The starting design is an antibody Fv modelled against a thioredoxin domain-containing protein from Methanocorpusculum.

Target sequence: MRIDSDLPAQPTEALPILALDEANFNTFTLQIPALVIDFFTDWCGSCRFFAEIFSDVSLEYPEIQFCICNTEENSRIAAELRIRAVPTLMFIKNGTVVKICNGALSKEEFREDLNSVFRT

Starting design: VH: EVQLQQSGAELVKPGASVKLSCKASGYTFTSYSMHWVKQRPGRGLEWIGRIYPSNGNTKYNEKFKSKATLTVDKPSSTAYMQLSSLTSEDSAVYYCARKAGPYSTYLGYWGQGTTLTVSS VL: QAVVTQESALTTSPGETVTLTCRSSTGAVTESNFANWVQEKPDHLFTGLIGGTNKRVPGVPARFSGSLIGNKAALTITGAQTEDEAIYFCALLIDKVWVFGGGTKLTVL

Co-folded model of the target and the binder:
Amino acid sequence: MRIDSDLPAQPTEALPILALDEANFNTFTLQIPALVIDFFTDWCGSCRFFAEIFSDVSLEYPEIQFCICNTEENSRIAAELRIRAVPTLMFIKNGTVVKICNGALSKEEFREDLNSVFRT
Amino acid sequence: EVQLQQSGAELVKPGASVKLSCKASGYTFTSYSMHWVKQRPGRGLEWIGRIYPSNGNTKYNEKFKSKATLTVDKPSSTAYMQLSSLTSEDSAVYYCARKAGPYSTYLGYWGQGTTLTVSS
Amino acid sequence: QAVVTQESALTTSPGETVTLTCRSSTGAVTESNFANWVQEKPDHLFTGLIGGTNKRVPGVPARFSGSLIGNKAALTITGAQTEDEAIYFCALLIDKVWVFGGGTKLTVL
């Protein structure tokens, strides 16, 4: 069975996960048309579990820039955006926040949200 | 290639202060916290604290809060640790270290260490 | 103040499996302690091996694995080699502070 000679040209490199901080947050969130942010901290067990899901799912959506923001290192951003729990997932479409999810999502729940926000 | 190049050995007298440096190369300095670790012979390692270079945000082990001050110079990609009111208990090898990746919880890159000797 | 305890020394032979452990004075070690394992070889050569309990640092040989066993973090070397003779430190995140153990000297004879 041949499955590889007629594959569509894909980006041969998935976009690397982009670390957002106080210096680049506004620039990237306003300029990138499809973006999802995982707000996390190093000490959060549920953030660790979700980080694996976030990273795995990012490979399925090459058109979306997957971003992370450490709220302990970027406390001003967390305060300004009223991030009160981690993990928190923020979906940004054309510079506008369109969805916020508090708490870790299952892989299936995360796919459903990405499809709803970015693929409809 | 990530490299952390630390300043040379220091011989100082009790009661003095010293400023140790860690020059980073091979990555975007402002995107990763710089950690500092103390090693005394036969006493293992002690985490001192970390600084996020983009905004200067620090977190300290309470044991070191009155001993160590962490700063950075962004143009030179250099992190500093000042140790004050030195005693013989401060004689140690001091390392700077960086996380392996943005989601990582472990220190993957280490400097070569700076030996500090406090002697009367 | 939290104390992290490791075996002070262990001896093994090439080809054998050896397990180093890491205990917390504050209770059972869990995934929330993000156990780290770091190898020190002569002249202060530090190499990160394992982070987040069981995540191997890229480039680290597959014979190194991390786990939780009982109430401790564990580093297992399956098929130890002579170059694995080193000091191994664990670190646990406890109350938002990284706490290192005293290190285990592994001798491979």
């Amino acid at each position: 069975m041949r499955i590889d000679s007629d594959l569509p040209a894909q980006p041969t490199e998935a976009l690397p996960i982009l670390a957002l901080d106080e210096a680049n947050f506004n620039t990237f969130t306003l300029q990138i048309p499809a973006l999802v942010i995982d707000f996390f901290t190093d000490w959060c067990g549920s953030c660790r579990f979700f980080a694996e899901i976030f990273s795995d799912v990012s490979l399925e959506y090459p058109e979306i820039q997957f971003c992370i923001c450490n709220t302990e290192e970027n406390s001003r951003i967390a305060a300004e955006l009223r991030i009160r729990a981690v993990p928190t997932l923020m979906f940004i479409k054309n510079g506008t926040v369109v969805k916020i999810c508090n708490g870790a999502l299952s892989k299936e729940e995360f796919r459903e949200d990405l499809n709803s926000v970015f693929r409809t | 290639e990530v490299q952390l190049q630390q300043s040379g050995a220091e011989l100082v007298k009790p009661g003095a202060s010293v400023k140790l440096s860690c020059k980073a190369s091979g990555y975007t300095f402002t995107s990763y916290s710089m950690h500092w670790v103390k090693q005394r012979p036969g006493r293992g390692l002690e985490w001192i604290g970390r600084i996020y270079p983009s905004n200067g945000n620090t977190k300290y082990n309470e044991k070191f809060k009155s001993k160590a001050t962490l700063t950075v110079d962004k143009p030179s990609s250099t992190a500093y640790m000042q140790l004050s009111s030195l005693t013989s208990e401060d004689s140690a090898v001091y390392y700077c270290a960086r996380k392996a990746g943005p989601y990582s919880t472990y220190l993957g890159y280490w400097g070569q260490g700076t030996t500090l000797t406090v002697s009367s | 103040q939290a104390v992290v305890t490791q075996e002070s020394a262990l001896t093994t032979s090439p080809g054998e499996t050896v397990t180093l452990t890491c205990r917390s004075s504050t209770g059972a070690v869990t995934e929330s302690n993000f156990a780290n394992w770091v190898q020190e070889k002569p002249d202060h050569l530090f190499t990160g091996l394992i982070g987040g309990t069981n995540k191997r640092v890229p480039g680290v040989p597959a014979r190194f694995s991390g786990s939780l066993i009982g109430n401790k973090a564990a580093l297992t070397i399956t098929g130890a080699q002579t170059e694995d003779e080193a000091i191994y430190f664990c670190a646990l995140l406890i109350d938002k502070v990284w706490v290192f153990g005293g290190g285990t000297k592994l001798t491979v004879l």

Numbering runs sequentially along each chain, not by an antibody scheme. All structures and binding effects here are computed, and none was measured.

Heavy-chain CDR-H1 and CDR-H2 face acidic target loops carrying D21, E22, E72 and E73. CDR-H3 pairs K99 with target D42 and sets Y103 between the target's strands and a helix. The light chain meets target W43 and the helix residues R48 and E52. Each design alters the parent sequence, meaning the best one so far.

## Design 1

Heavy-chain R50 (CDR-H2) grazes target E72 and E73, and light-chain K55 (CDR-L2) forms a salt bridge with target E52. Does R50H/K55R reduce the predicted hold? Yes, it does. No reliable pose emerges, and neither change can be blamed alone.

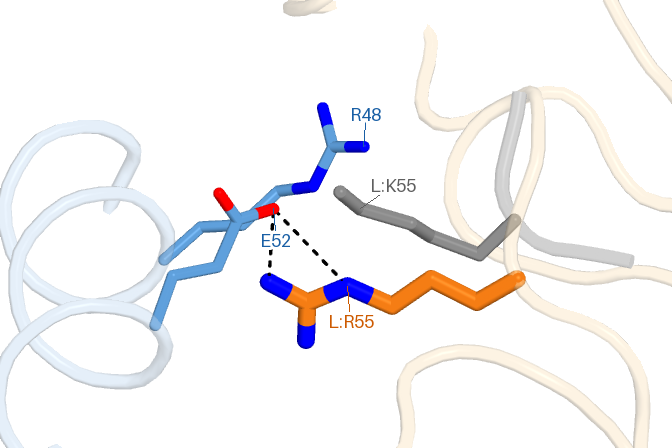
Light-chain K55R near target R48 and E52, with the old side chain gray, the new one orange and target residues blue. Here and below, any dashes link polar atoms that lie close in one sampled model; a bond that most other predictions lack is treated as absent in the text.

## Design 2

Heavy-chain Y52 (CDR-H2) hydrogen-bonds to target D21 and lies against E73, while light-chain K96 (CDR-L3) touches target W43. Does Y52K/K96W improve or worsen predicted binding? It worsens it greatly. The placement becomes uncertain, leaving no contacts to explain why.

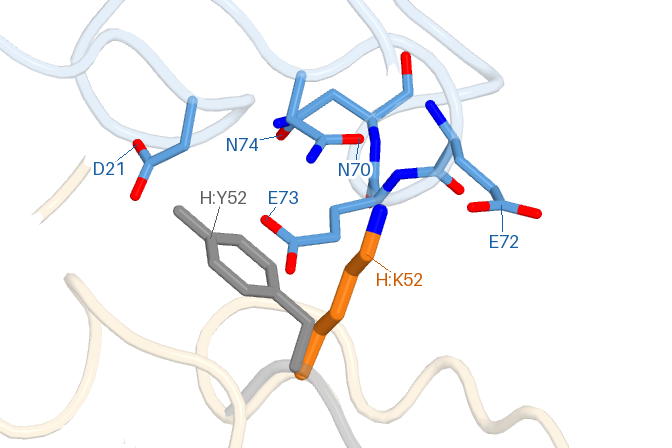
Heavy-chain Y52K, laid onto the parent's pose, near target D21 and E73.

## Design 3

Heavy-chain Y52F removes the hydroxyl that bonds to target D21. True or false: it is predicted to bind less tightly than the parent sequence? False; it binds more tightly in the model. F52 still rests against target D21 and E73, and heavy-chain N57 gains a hydrogen bond to the E73 backbone. The ring apparently matters more than its hydroxyl. Y52F is carried forward.

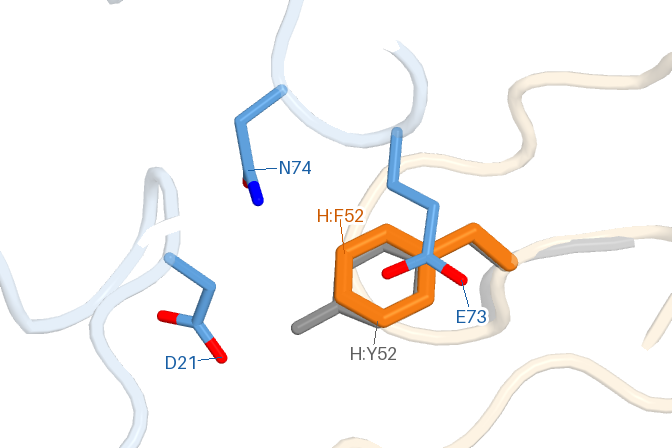
Heavy-chain Y52F beside target D21, E73 and N74.

## Design 4

Heavy-chain F52 contacts target D21 and E73, and nearby N55 hydrogen-bonds to target E22 and the E73 backbone. Does F52L/N55H loosen the modelled hold? Yes, sharply. With no dependable pose, the two effects cannot be separated here.

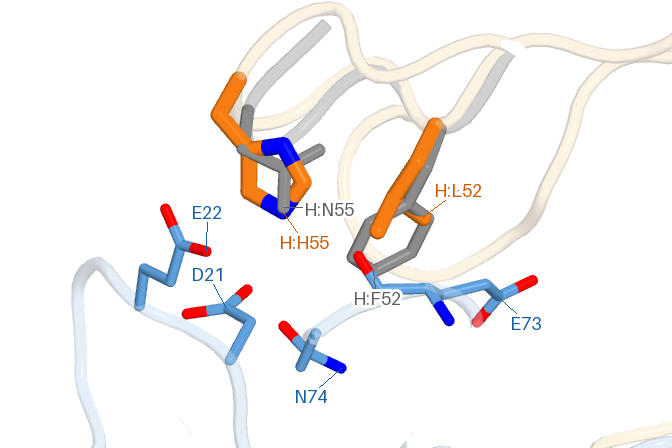
Heavy-chain F52L/N55H, laid onto the parent's pose, near target D21, E22 and E73.

## Design 5

Heavy-chain Y103 hydrogen-bonds to target D38 and nestles among F40, A51, F54 and I68. Is Y103R expected to help or hurt binding? Neither; it looks neutral. Arginine loses target F54, keeps the other nonpolar contacts and forms salt bridges with D4 and D38. Heavy-chain N57 also bonds to target S75. These gains may offset the missing ring, and the parent sequence stays.

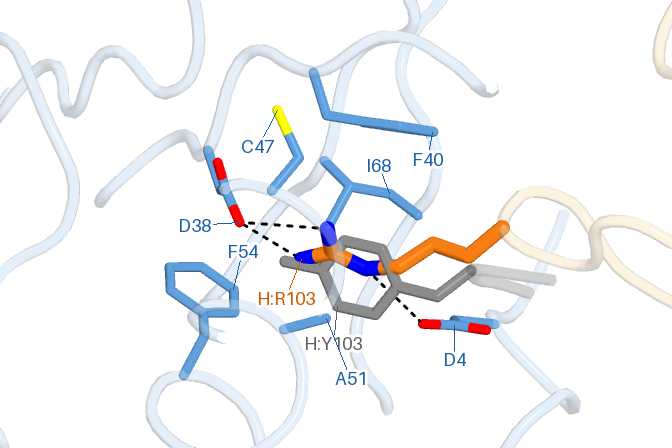
Heavy-chain Y103R among target D4, D38, F40, A51 and I68.

## Design 6

Heavy-chain R50 only brushes target E72 and E73. True or false: R50L has weaker predicted binding? True. Leucine reaches target W43 and the pose shifts. Some new contacts form, but heavy-chain S33 loses its original bond to target E73, F52 leaves D21, and N55 releases E22. Arginine may help position the binder beside these acidic loops.

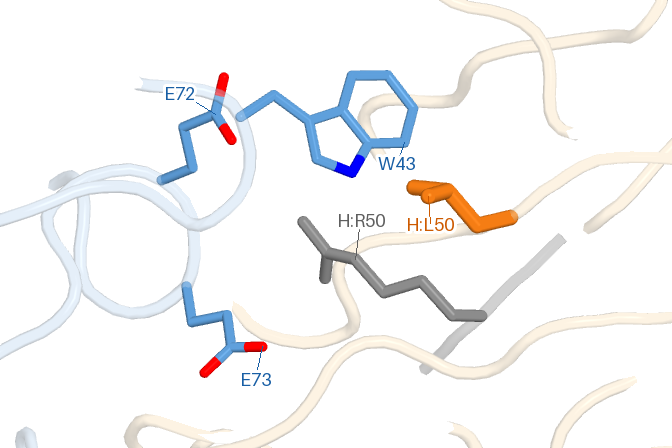
Heavy-chain R50L with target W43, E72 and E73.

## Design 7

Heavy-chain T30 (CDR-H1) makes only glancing contact with target D21. Does T30R reduce the computed hold? No, the hold becomes firmer. Arginine forms a salt bridge with target D21 and touches A23. Elsewhere, heavy-chain N55 loses its bond to target E22, and Y103 trades packing against D38 for a backbone bond to R48. A long, positive side chain probably suits this acidic loop. T30R is kept.

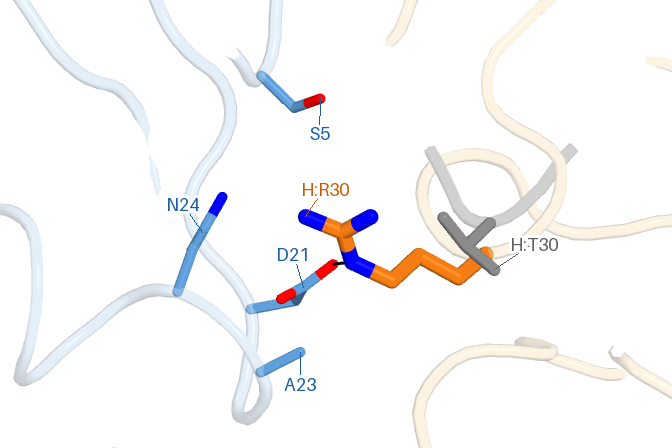
Heavy-chain T30R beside target D21, A23 and N24.

## Design 8

Heavy-chain T105 (CDR-H3) leans against target R48. Does T105S improve or worsen predicted binding? Neither. Serine leaves target R48 and just skims D42, suggesting that threonine's methyl group contributes little. The parent sequence is retained.

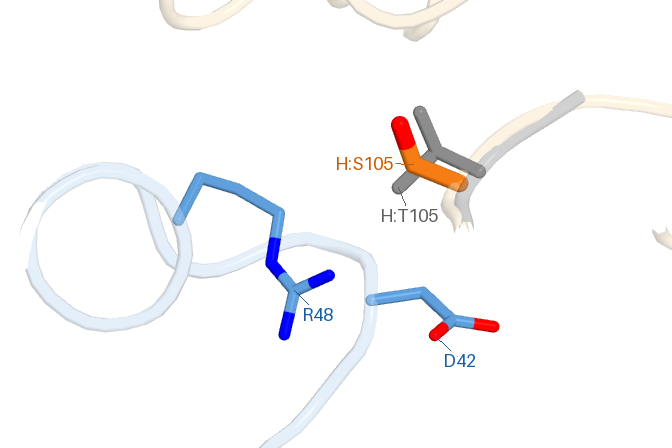
Heavy-chain T105S near target D42 and R48.

## Design 9

Light-chain F34 (CDR-L1) contacts target W43, C44 and R48, and light-chain K96 touches W43. True or false: F34I/K96R is expected to bind less tightly? False; the prediction is tighter binding. I34 keeps target W43 and R48, while R96 has no lasting contact. Light-chain E31 gains a backbone bond to target R48, and heavy-chain Y103 gives up its own, packing against D38 again. The smaller residue at 34 may let the loop settle, but neither change is tested alone. Both are carried forward.

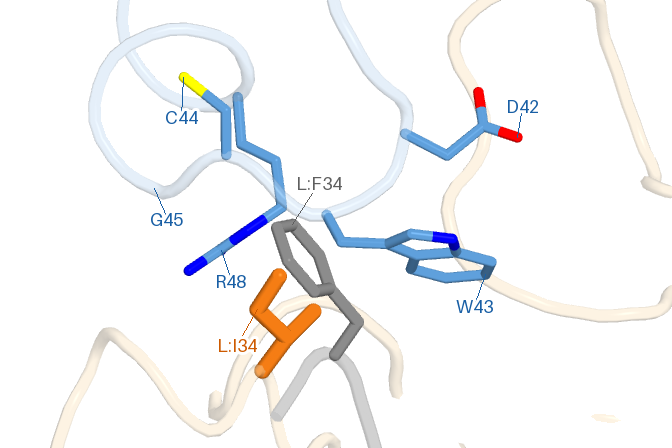
Light-chain F34I beside target W43, C44 and R48.

## Design 10

Heavy-chain G101 (CDR-H3) has no persistent target contact, and T105 rests on target R48. Does G101S/T105S weaken the predicted hold? No, it is essentially unaffected. S101 finds no partner, S105 grazes target R48, and heavy-chain P102 loses target I68. These contacts seem peripheral, and the parent sequence stands.

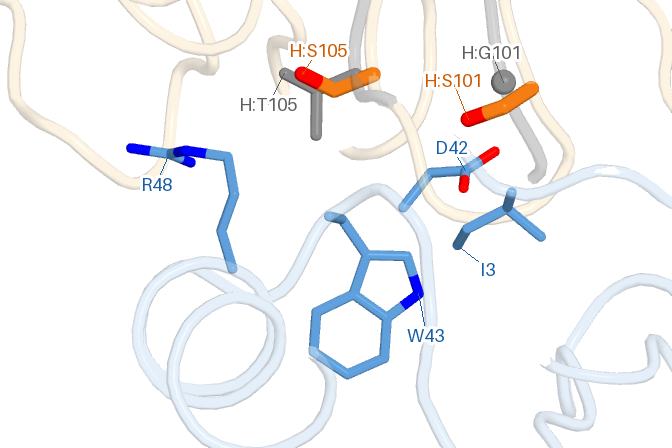
Heavy-chain G101S/T105S near target D42, W43 and R48.

## Design 11

Heavy-chain Y103 bonds to target D38 from its largely nonpolar pocket. Does Y103L improve or worsen modelled binding? It worsens it. Leucine keeps target F40, A51 and I68 but loses D38 and F54. Arginine also lost F54 without a net cost, so the missing polar link is a likely cause.

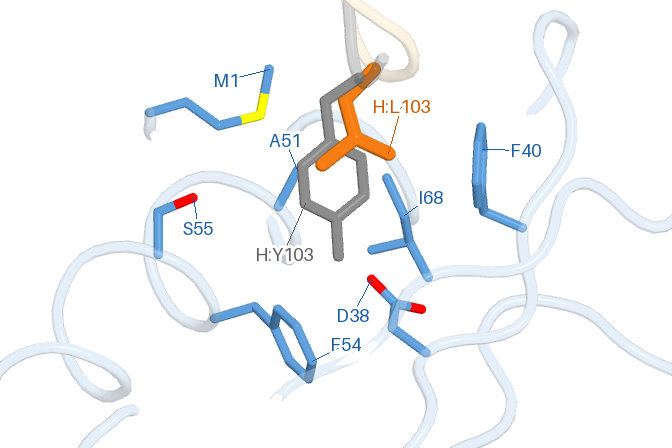
Heavy-chain Y103L among target D38, F40, A51, F54 and I68.

## Design 12

Heavy-chain T105 still touches target R48. True or false: T105S alone lowers predicted binding in the current parent sequence? False; binding is roughly equal. Serine keeps only a faint contact with target R48, again suggesting that the methyl is dispensable. Threonine stays.

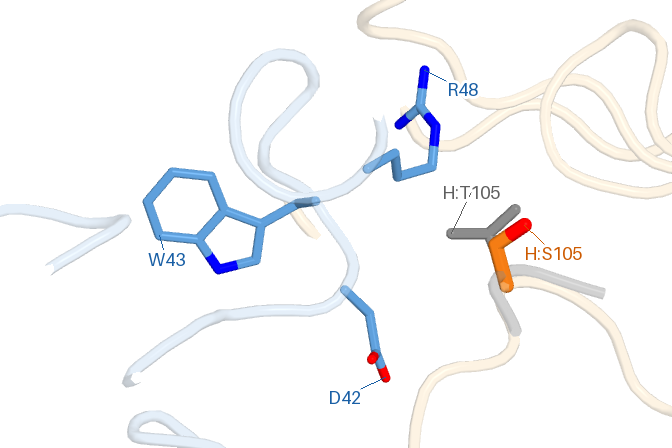
Heavy-chain T105S near target D42, W43 and R48.

## Design 13

Heavy-chain N55 hydrogen-bonds to the backbone of target E73. Does N55L reduce the expected hold? Yes, greatly. Leucine cannot make that bond and lies against target E22 instead. Heavy-chain R50 gains a salt bridge to target E72, but S33 and N57 lose their bonds to E73, and F52 loses D21. Asparagine seems to support a whole network.

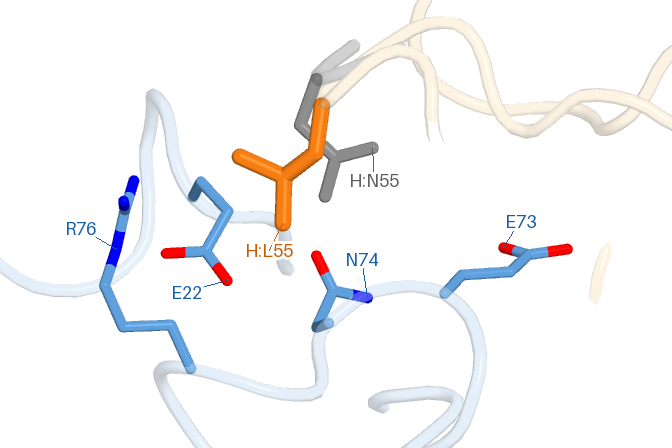
Heavy-chain N55L near target E22, E73 and N74.

## Design 14

Heavy-chain F52 now spans target D21, E73 and N74. Does F52L improve or worsen predicted binding? It worsens it severely. Leucine retains only target E73, and heavy-chain K59 loses its salt bridge to E72. Hydrophobicity alone appears insufficient, as a broad ring is better able to bridge the two target loops.

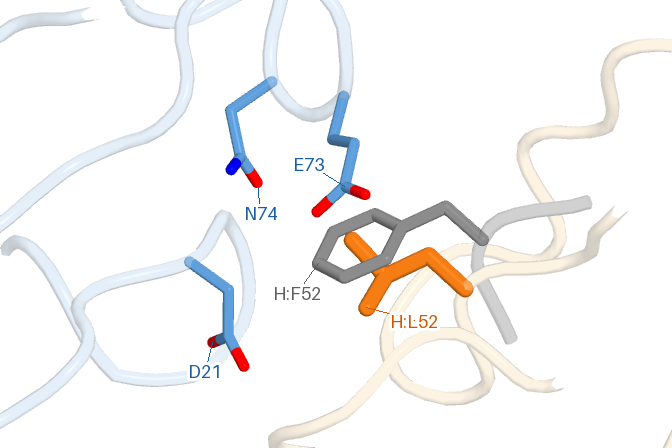
Heavy-chain F52L beside target D21, E73 and N74.

## Design 15

Heavy-chain R30 pairs with target D21, and Y103 fills the pocket beside target D38. True or false: R30T/Y103K is predicted to bind less tightly? True, and by a wide margin. The pose is unresolved. Undoing the helpful T30R probably contributes, and lysine may not substitute at 103 as arginine did, but their shares are unknown.

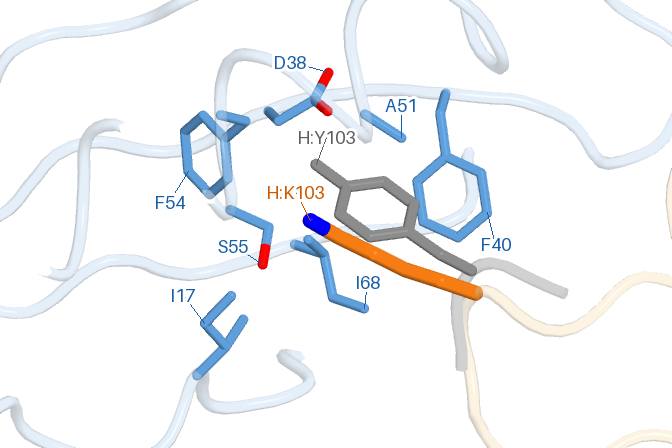
Heavy-chain Y103K with target D38, F40, F54 and I68.

## Design 16

Heavy-chain S33 (CDR-H1) hydrogen-bonds to target E73, and P102 (CDR-H3) touches target I68. Does S33K/P102V reduce the computed hold? Yes, drastically. No trustworthy pose is found. Lysine might crowd the site despite its complementary charge, or losing proline might reshape CDR-H3.

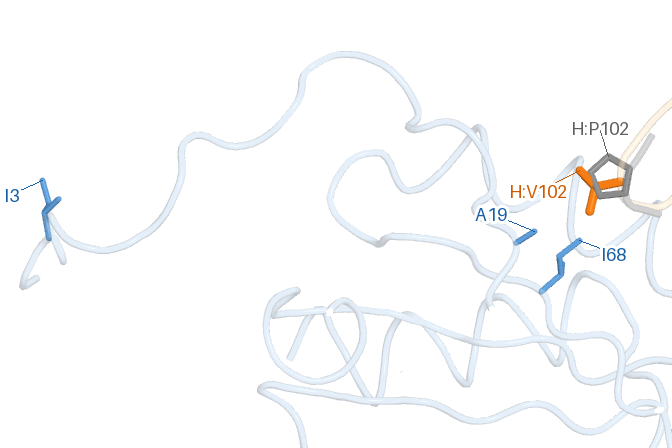
Heavy-chain P102V near target I3, A19 and I68.

## Design 17

Heavy-chain S33 offers its hydroxyl to target E73. Does S33D improve or worsen predicted binding? It makes it far worse. Without a settled pose, the reason is an inference: aspartate removes a hydrogen-bond donor and puts a negative charge beside a glutamate.

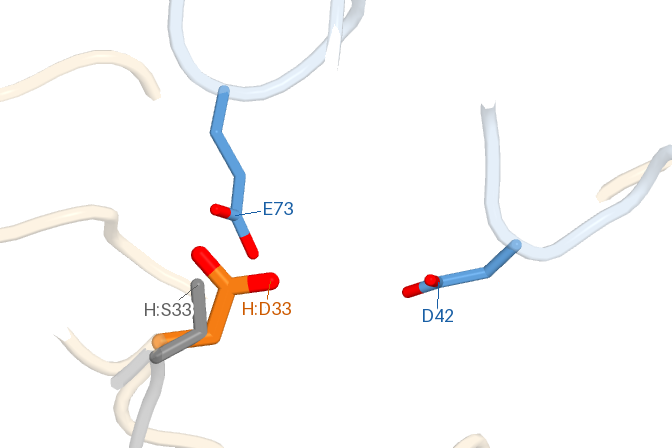
Heavy-chain S33D near target D42 and E73.

## What this target wants

Design 9 is the best overall, with a confidently modelled interface and far better predicted binding than the start. It carries heavy-chain T30R/Y52F and light-chain F34I/K96R.

Final sequence: VH: EVQLQQSGAELVKPGASVKLSCKASGYTFRSYSMHWVKQRPGRGLEWIGRIFPSNGNTKYNEKFKSKATLTVDKPSSTAYMQLSSLTSEDSAVYYCARKAGPYSTYLGYWGQGTTLTVSS VL: QAVVTQESALTTSPGETVTLTCRSSTGAVTESNIANWVQEKPDHLFTGLIGGTNKRVPGVPARFSGSLIGNKAALTITGAQTEDEAIYFCALLIDRVWVFGGGTKLTVL

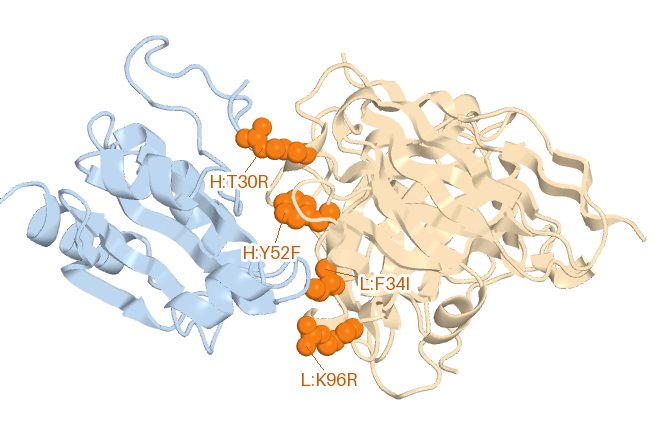
The final complex, with the target pale blue, the binder pale orange and side chains that differ from the start as orange spheres.

At the target's acidic loops, the predictions favor heavy-chain arginine at 30 to reach D21, phenylalanine at 52 to span D21 and E73, and small, neutral hydrogen-bond donors, S33 and N55, for E73. They also favor keeping heavy-chain R50 despite its slight contact.

In the pocket by target D38 and F40, they favor a heavy-chain residue 103 with both a nonpolar body and a polar tip, such as tyrosine or arginine. Near target W43 and R48, light-chain I34 and R96 are favored as a pair, while heavy-chain 101 and 105 tolerate serine. The salt bridges from heavy-chain K59 and K99 and light-chain K55 to target E72, D42 and E52 remain, though none was tested alone.

The predictions argue against aspartate at heavy-chain 33 and leucine at heavy-chain 50, 52, 55 or 103, where a plain hydrophobic side chain displaces a charge, a ring or a hydrogen bond.